The starting design was a 79-residue minibinder that lay with two helices against a mostly helical surface of its target, radial spoke head 14 homolog from Ovalentaria. All structures and binding effects described here were inferred by computation rather than observed.

Target sequence (possibly a single domain): GKHAQNNHRAPSVMDPNRAPVAFGRRAVPQLFEQLQVQDPAHKVRALTSLCDLVHEPERLYQTVTGGERLQVLLQDDDAAVRSKTCELLHLVMNHSIGRK

Starting design: DDDEEAIKELEEAIEKLEESLEMYEEMEEYIKEHDDDDDDDDDDDDDEILKIIKALKKFAGNIIPVLKEIVAKEKAKKQ

Co-folded model of the target and the binder:
Amino acid sequence: GKHAQNNHRAPSVMDPNRAPVAFGRRAVPQLFEQLQVQDPAHKVRALTSLCDLVHEPERLYQTVTGGERLQVLLQDDDAAVRSKTCELLHLVMNHSIGRK
Amino acid sequence: DDDEEAIKELEEAIEKLEESLEMYEEMEEYIKEHDDDDDDDDDDDDDEILKIIKALKKFAGNIIPVLKEIVAKEKAKKQ
């Protein structure tokens, strides 16, 4: 715990590449609502926020329960949407709950 | 080539999904085996974990065929 606090870590400040995250159990459903818009940038931001959330078991469950939406996104016209969706899949599959 | 890199990413995702599915199947069997021994009707923690594992297995089982179909279509387009 140095002064200067985590100079080499990724910044914890609001990232414009992330969608705002609702508090509590609303976080994942609200992000899935944002995936229904047609704008690829909104989809990427929502997927990026989901990547942050899926380390928690309840959020992971909510995310995989909505997996049909993720299947559609794997075939999205936008390459960034497809790539971020693959990243989310890797995080879901390599979840720490399986390490326990 | 962007197309080749995209195919490789999808193939890697399939491999990771298959590995994770095997791991989840092993975990599910372990929990079911030891759940009988403990016989704890209040087993809220085990039920929640098993529910999550079942959801992960279903998710992986649904996604793997989709990814394989996408890879096959992309490879056919290149040929």
């Amino acid at each position: 715990g140095k002064h200067a606090q985590n100079n080499h870590r990724a910044p914890s400040v609001m990232d414009p590449n992330r969608a705002p995250v609702a508090f509590g159990r609303r976080a994942v459903p609200q992000l899935f609502e944002q995936l229904q818009v047609q704008d690829p940038a909104h989809k990427v931001r929502a997927l990026t926020s989901l990547c942050d959330l899926v380390h928690e078991p309840e959020r992971l469950y909510q995310t995989v329960t909505g997996g049909e939406r993720l299947q559609v996104l794997l075939q999205d016209d936008d390459a960034a949407v497809r790539s971020k969706t693959c990243e989310l899949l890797h995080l879901v599959m390599n979840h720490s709950i399986g390490r326990k | 080539d962007d197309d080749e890199e995209a195919i490789k990413e999808l193939e890697e995702a399939i491999e990771k999904l298959e590995e994770s599915l095997e791991m989840y199947e092993e975990m599910e069997e372990y929990i079911k085996e030891h759940d009988d021994d403990d016989d704890d009707d209040d087993d809220d923690d085990d039920d929640e974990i098993l529910k999550i594992i079942k959801a992960l297995k279903k998710f992986a089982g649904n996604i793997i065929p989709v990814l394989k179909e996408i890879v096959a279509k992309e490879k056919a387009k290149k040929q």

On the binder's first helix, Lys16, Leu17, Ser20 and Tyr24 gathered around target Met93. On the second, Lys51, Ile52 and Ala55 met target Tyr61, while Phe59 rested among target Val64, Gly67, Leu70, Leu89 and Val92. Farther along, binder Ile63, Leu67 and Ile70 covered target Leu74. Each step altered the template, meaning the best design up to that point.

In step 1, the Leu67→Phe variant's engagement with the target likely faded. Binder Leu67 had rested against target Leu74, and the larger ring may have fitted poorly there, although the variant could not be placed reliably enough to tell. The starting design remained the template.

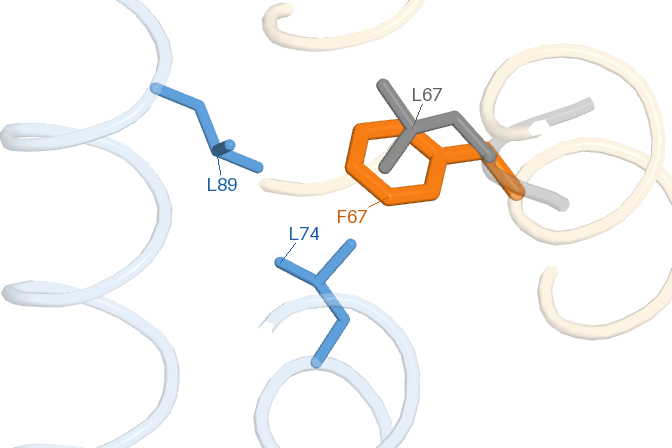
Leu67→Phe beside target Leu74 and Leu89, with the old side chain in gray, the new one in orange and target residues in blue. Only one of the repeated predictions is pictured each time, with dashes for its possible hydrogen bonds; the discussion ignores those that don't recur across predictions.

Step 2 combined Glu9→Leu, Asn62→Val and Ile63→Asn, and the predicted grip on the target loosened. Of the residues replaced, only Ile63 had made substantial contact, with target Gln71 and Leu74. Putting a polar amide there was a plausible cost, but no dependable complex emerged, and the changes were dropped.

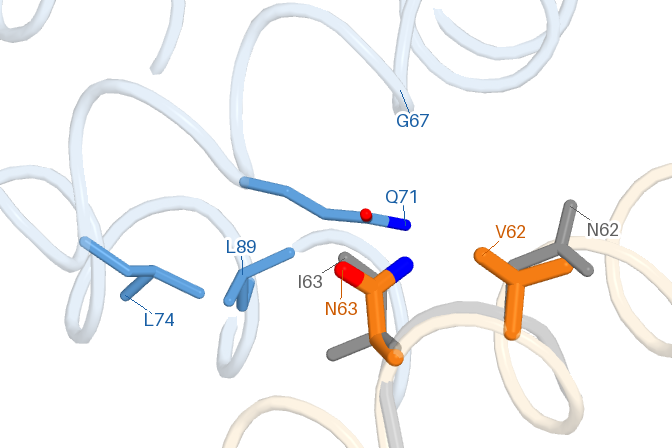
Ile63→Asn and Asn62→Val with target Gly67, Gln71, Leu74 and Leu89.

The short version for step 3, Ala6→Ser, Lys16→His and Ile52→Met, was likely better binding. Ser6 grazed target Arg82. His16 kept the contact with target Met93 and added a hydrogen bond to Asn94. Met52 stayed against target Pro57 and Tyr61 and exchanged Ile97 for Leu60, perhaps because its flexible, unbranched chain could reach farther into this nonpolar patch. Binder Tyr24 also gained packing against target Met93. The credit could not be divided, and all three changes entered the template.

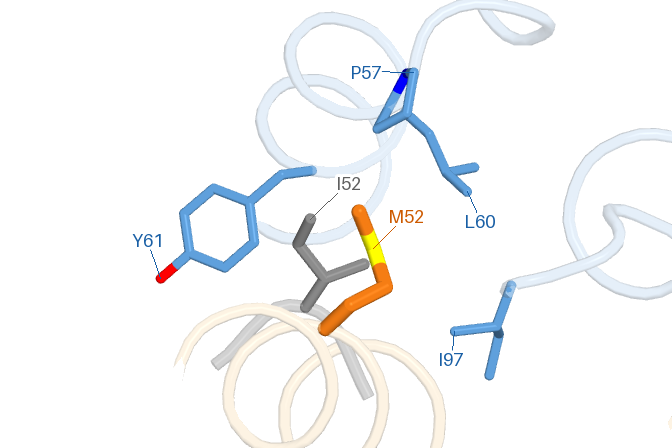
Ile52→Met with target Pro57, Leu60, Tyr61 and Ile97.

Under His16→Ala, Met52→Phe and Val66→Gln in step 4, computed affinity moved sharply downward. Alanine could not supply the hydrogen bond to target Asn94, a rigid ring replaced methionine beside target Tyr61, and glutamine replaced the valine that had lain against target Gln71. With no trustworthy model of the complex, any of these could have been responsible. None was kept.

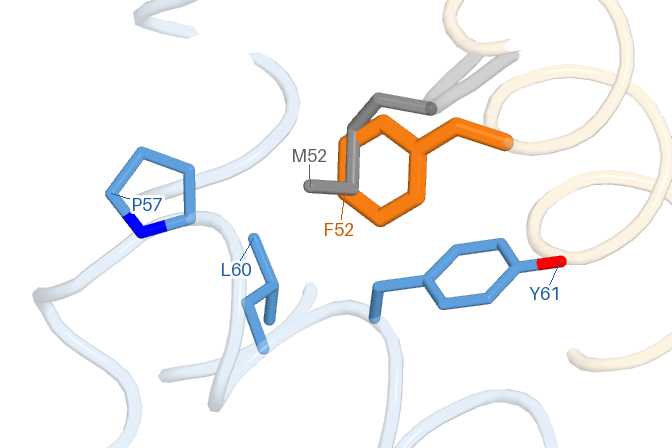
Met52→Phe with target Pro57, Leu60 and Tyr61.

Step 5, Ser20→Glu, Ile63→Leu and Leu67→Gln, was worth a look because it greatly impaired predicted binding. The variant's position was uncertain, but the changes put a charge where serine had met target Met93 and altered both shape and polarity next to target Leu74. Either nonpolar contact may have suffered, and the template stood.

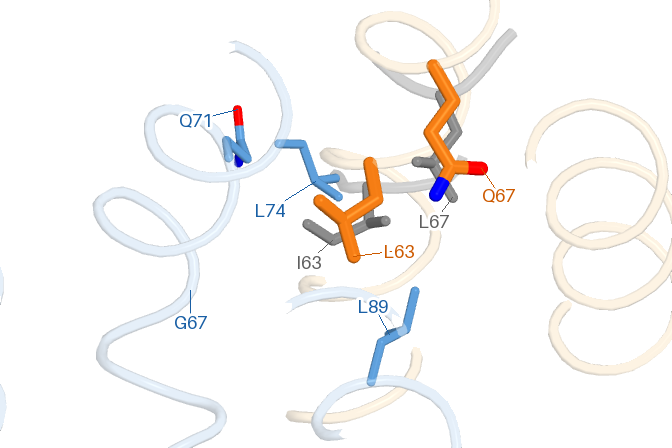
Ile63→Leu and Leu67→Gln with target Gly67, Gln71, Leu74 and Leu89.

In step 6 the binder was changed by Glu9→Asp, Ala55→Asn and Asn62→Asp. What followed was a large predicted impairment, with no well-defined complex. In the template, Glu9 had hydrogen-bonded to target Ser83 and Ala55 had sat against target Tyr61. Aspartate may have been too short for the former role, or asparagine too large and polar for the latter. The variant was set aside.

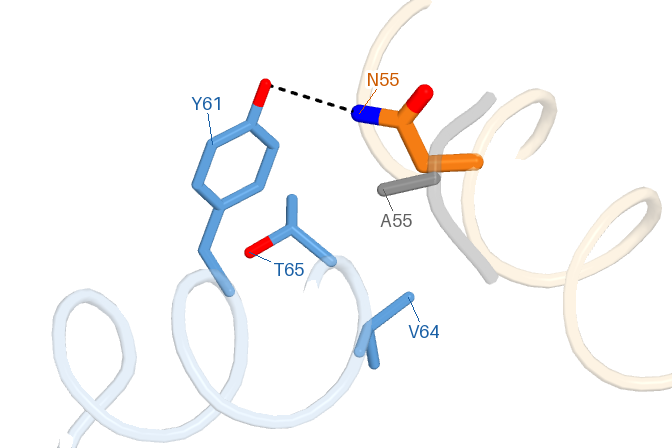
Ala55→Asn with target Tyr61, Val64 and Thr65.

With Asp45→Glu, Ile53→Val and Ala55→Ser in step 7, engagement likely faded severely, and the template was retained. Asp45 had made no steady contact, Ile53 had only brushed target Ile97, and the variant could not be positioned reliably. The result again suggested that target Tyr61 preferred a nonpolar neighbor at binder position 55, but the contacts did not explain so large a loss.

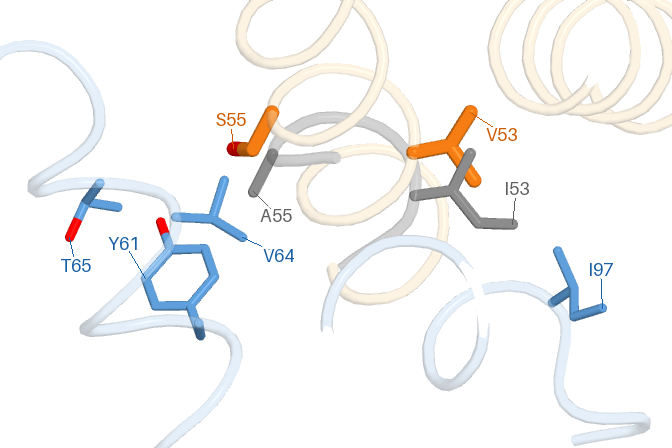
Ala55→Ser and Ile53→Val with target Tyr61, Val64, Thr65 and Ile97.

Step 8 introduced Ser20→Trp, Met52→Phe and Ile63→Gln, and the modelled grip loosened greatly. Bulky rings replaced the side chains facing target Met93 and Tyr61, and an amide replaced the isoleucine on target Leu74. Crowding and lost hydrophobic packing were both possible, but no reliable arrangement was available to distinguish them. These changes were discarded.

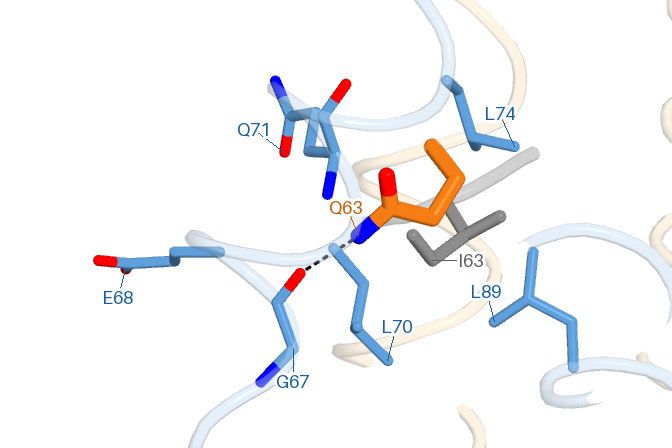
Ile63→Gln with target residues including Leu70, Gln71, Leu74 and Leu89.

For step 9, His16→Phe, Leu17→Thr and Tyr24→Lys, the short version was likely much better binding. Phe16 gave up the hydrogen bond to target Asn94 but spread across Leu89, His90 and Met93, a largely nonpolar surface suited to a phenyl ring. Thr17 preserved the contact with target Met93. Lys24 lost tyrosine's packing and backbone hydrogen bond there but still lay against target Ile97. All three changes were carried forward.

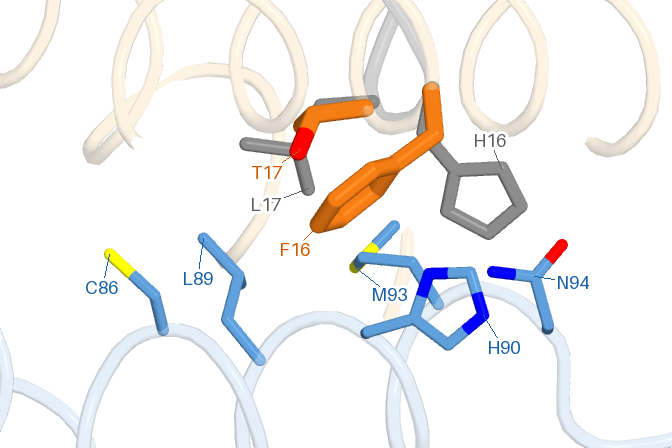
His16→Phe and Leu17→Thr with target Cys86, Leu89, His90, Met93 and Asn94.

Under Phe16→His alone in step 10, predicted affinity moved downward. Histidine hydrogen-bonded to the backbone of target His90 and touched His90 and Asn94, but no longer covered Leu89 or Met93. This isolated reversal suggested that covering those hydrophobic side chains was worth more than the hydrogen bond. Phe16 stayed in the template.

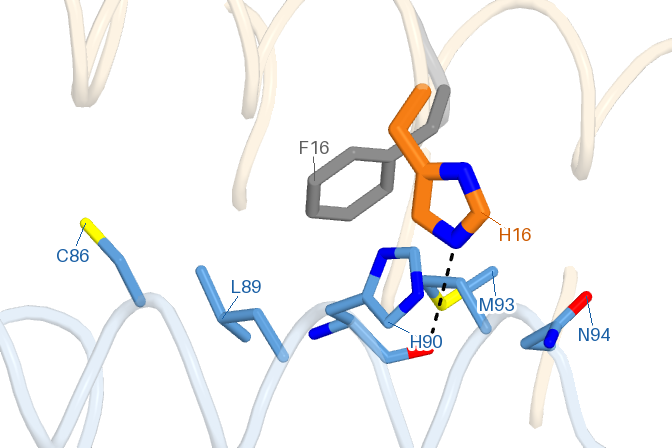
Phe16→His with target Cys86, Leu89, His90, Met93 and Asn94.

Step 11, Phe16→His, Ile70→Ser and Lys73→Ile, merited attention because it left predicted binding about the same. His16 again lost target Leu89 and Met93, while binder Glu9 and Thr17 lost their packing on target Cys86 and Met93, respectively. However, Ser70 hydrogen-bonded to the backbone of target Leu74, binder Val66 reached that same leucine, and binder Glu74 formed a salt bridge with target Arg82, although binder Lys77 brought a like charge close by. Ile73 scarcely reached target Gln75. The changes at positions 70 and 73 apparently offset the histidine's cost, but the template was not replaced.

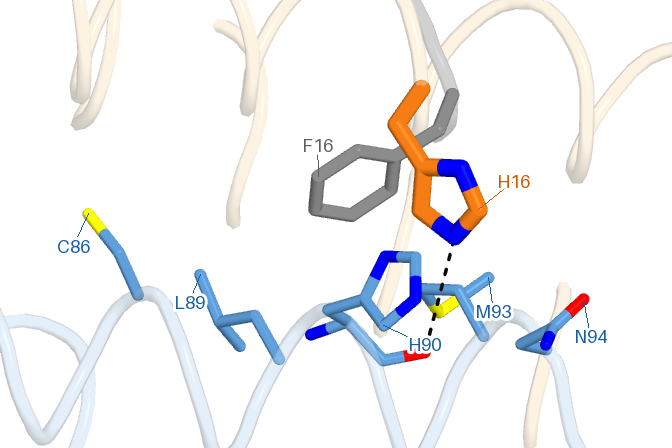
Phe16→His in the step 11 variant, with target Leu89, His90, Met93 and Asn94.

In step 12 the binder was changed by Glu29→Lys, and essentially no net effect on computed binding followed. Neither side chain made steady contact with the target, which probably explained why a charge reversal was tolerated. Glu29 was retained.

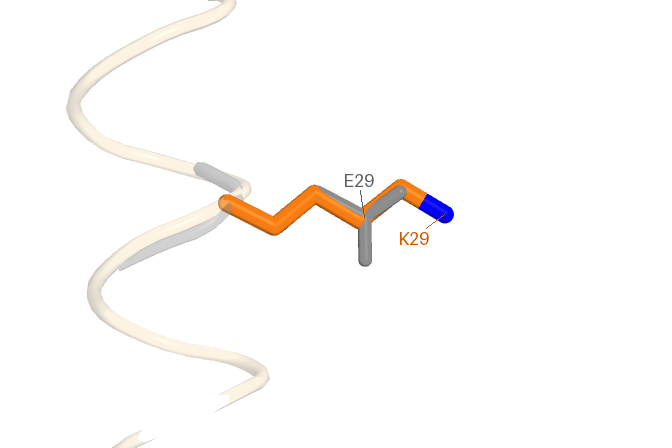
Glu29→Lys, with no target residue near enough to be drawn.

In step 13, the engagement of the Phe16→His, Lys24→Tyr and Ile63→Phe variant likely faded sharply. His16 lost target Leu89 but bonded to the backbone of Asn94. Tyr24 hydrogen-bonded to target Ser96 and the Met93 backbone, and Phe63 added target Leu70 and Leu89 to isoleucine's contacts. Binder Glu9 lost target Cys86. The histidine probably contributed, and the ring at position 63 may have strained the fit, but the contacts alone did not account for the size of the decline. Nothing was carried forward.

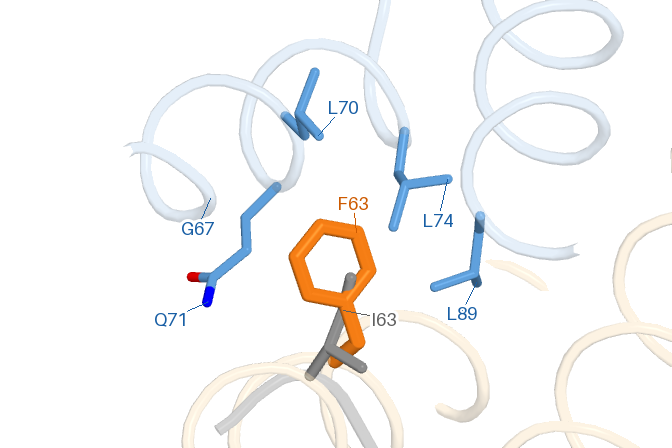
Ile63→Phe with target Gly67, Leu70, Gln71, Leu74 and Leu89.

Step 14 brought Leu56→Phe, Phe59→Glu and Ile70→Gly, and the expected grip loosened greatly, leaving no credible bound arrangement. Phe59 had occupied the hydrophobic center of the site, by now including target Met93, where burying a carboxylate would presumably be costly. Added bulk at position 56, against target Val64 and Ile97, or a helix-weakening glycine at position 70 may also have contributed. The template was unchanged.

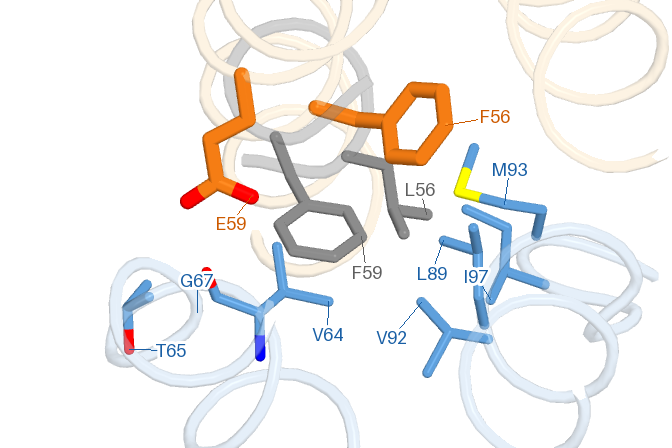
Phe59→Glu and Leu56→Phe, overlaid on the template's pose, with target Val64, Leu89, Val92, Met93 and Ile97.

In brief, step 15, Ser6→Asp, Ala55→Ile and Phe59→Tyr, likely gave worse binding. Asp6 turned a hydrogen bond with target Arg82 into a salt bridge, and Ile55 reached target Val64 as well as Tyr61. Tyr59, however, lost target Leu70, Leu89 and Val92, while binder Met52 and Leu56 lost target Pro57 and Val64, respectively. The added hydroxyl or the bulkier residue 55 may have unseated the helix, and the variant was not adopted.

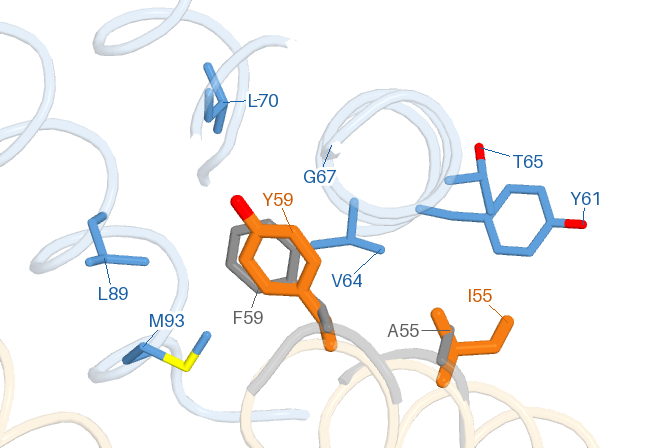
Phe59→Tyr and Ala55→Ile with target Tyr61, Val64, Leu70, Leu89 and Met93.

Under Ile70→Ser alone in step 16, predicted affinity moved upward. Isoleucine had lain against target Leu74 and Gln75, whereas serine hydrogen-bonded to the Leu74 backbone. Binder Val66 gained packing on both target residues and a backbone hydrogen bond to Gln75, although binder Glu9 lost target Cys86. The smaller, polar side chain plausibly let this end of the helix settle closer. Ser70 joined the template.

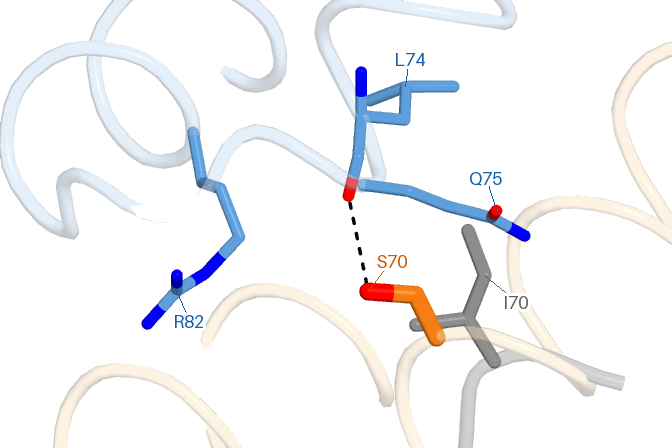
Ile70→Ser with target Leu74, Gln75 and Arg82.

Step 17, Glu9→Tyr, Ser20→Gly and Asn62→Ser, was of interest because it severely impaired modelled binding. Tyr9 still touched target Ser83 but lacked glutamate's hydrogen bond, and Gly20 only grazed target Met93, whose backbone serine had bonded. Ser62 gained a hydrogen bond to target Gln71. Elsewhere, binder Lys24 lost target Ile97, binder Val66 its bond to target Gln75, and binder Glu74 its packing on target Arg82. Lost polar anchors and glycine's flexibility were plausible causes, and the changes were rejected.

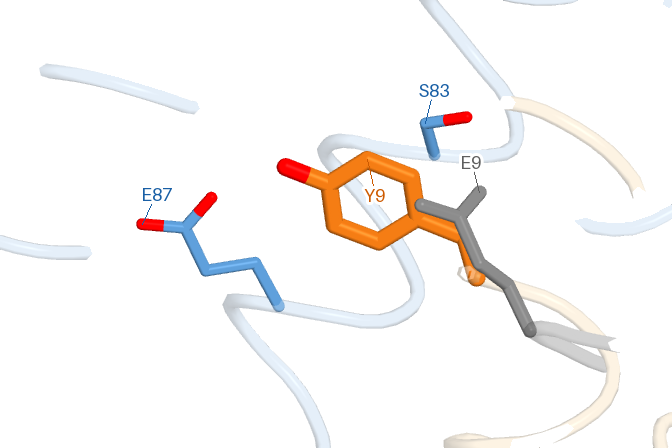
Glu9→Tyr with target Ser83 and Glu87.

The best design overall was the template from step 16, which differed from the start by Ala6→Ser, Lys16→Phe, Leu17→Thr, Tyr24→Lys, Ile52→Met and Ile70→Ser. It was predicted to bind far better than the starting design, through a confidently modelled interface.

Final design: DDDEESIKELEEAIEFTEESLEMKEEMEEYIKEHDDDDDDDDDDDDDEILKMIKALKKFAGNIIPVLKESVAKEKAKKQ

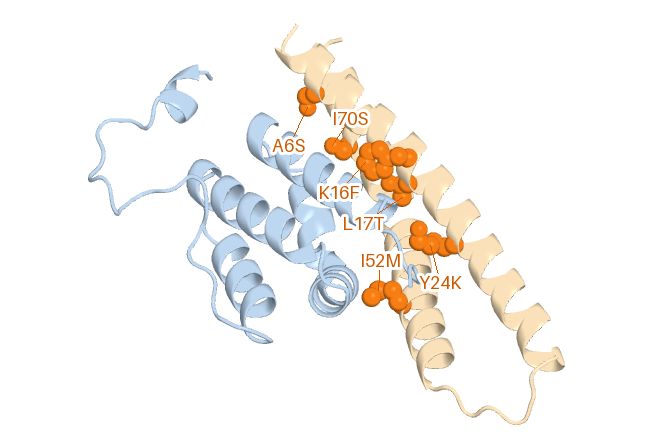
The whole final complex, with the target in pale blue, the binder in pale orange and the side chains that differ from the start as orange spheres.

Taken together, the predictions favored a hydrophobic core built on binder Phe16, over target Leu89, His90 and Met93, and binder Phe59, in the patch around target Val64, Leu70 and Val92. Aliphatic side chains flanked it, with binder Met52 and Ala55 at target Tyr61 and binder Ile63, Val66 and Leu67 at target Leu74. Around this core, the models favored polar partners: binder Ser20 and Ser70 for the target backbone, binder Glu9 for target Ser83, and binder Ser6 and Glu74 for target Arg82. Single changes supported phenylalanine over histidine at binder position 16, leucine over phenylalanine at 67, and serine over isoleucine at 70. More tentatively, since the changes came in groups, the predictions argued against polar or charged groups at 55, 59 and 63, aromatic rings at 52 and 63, and replacing Glu9 or Ser20.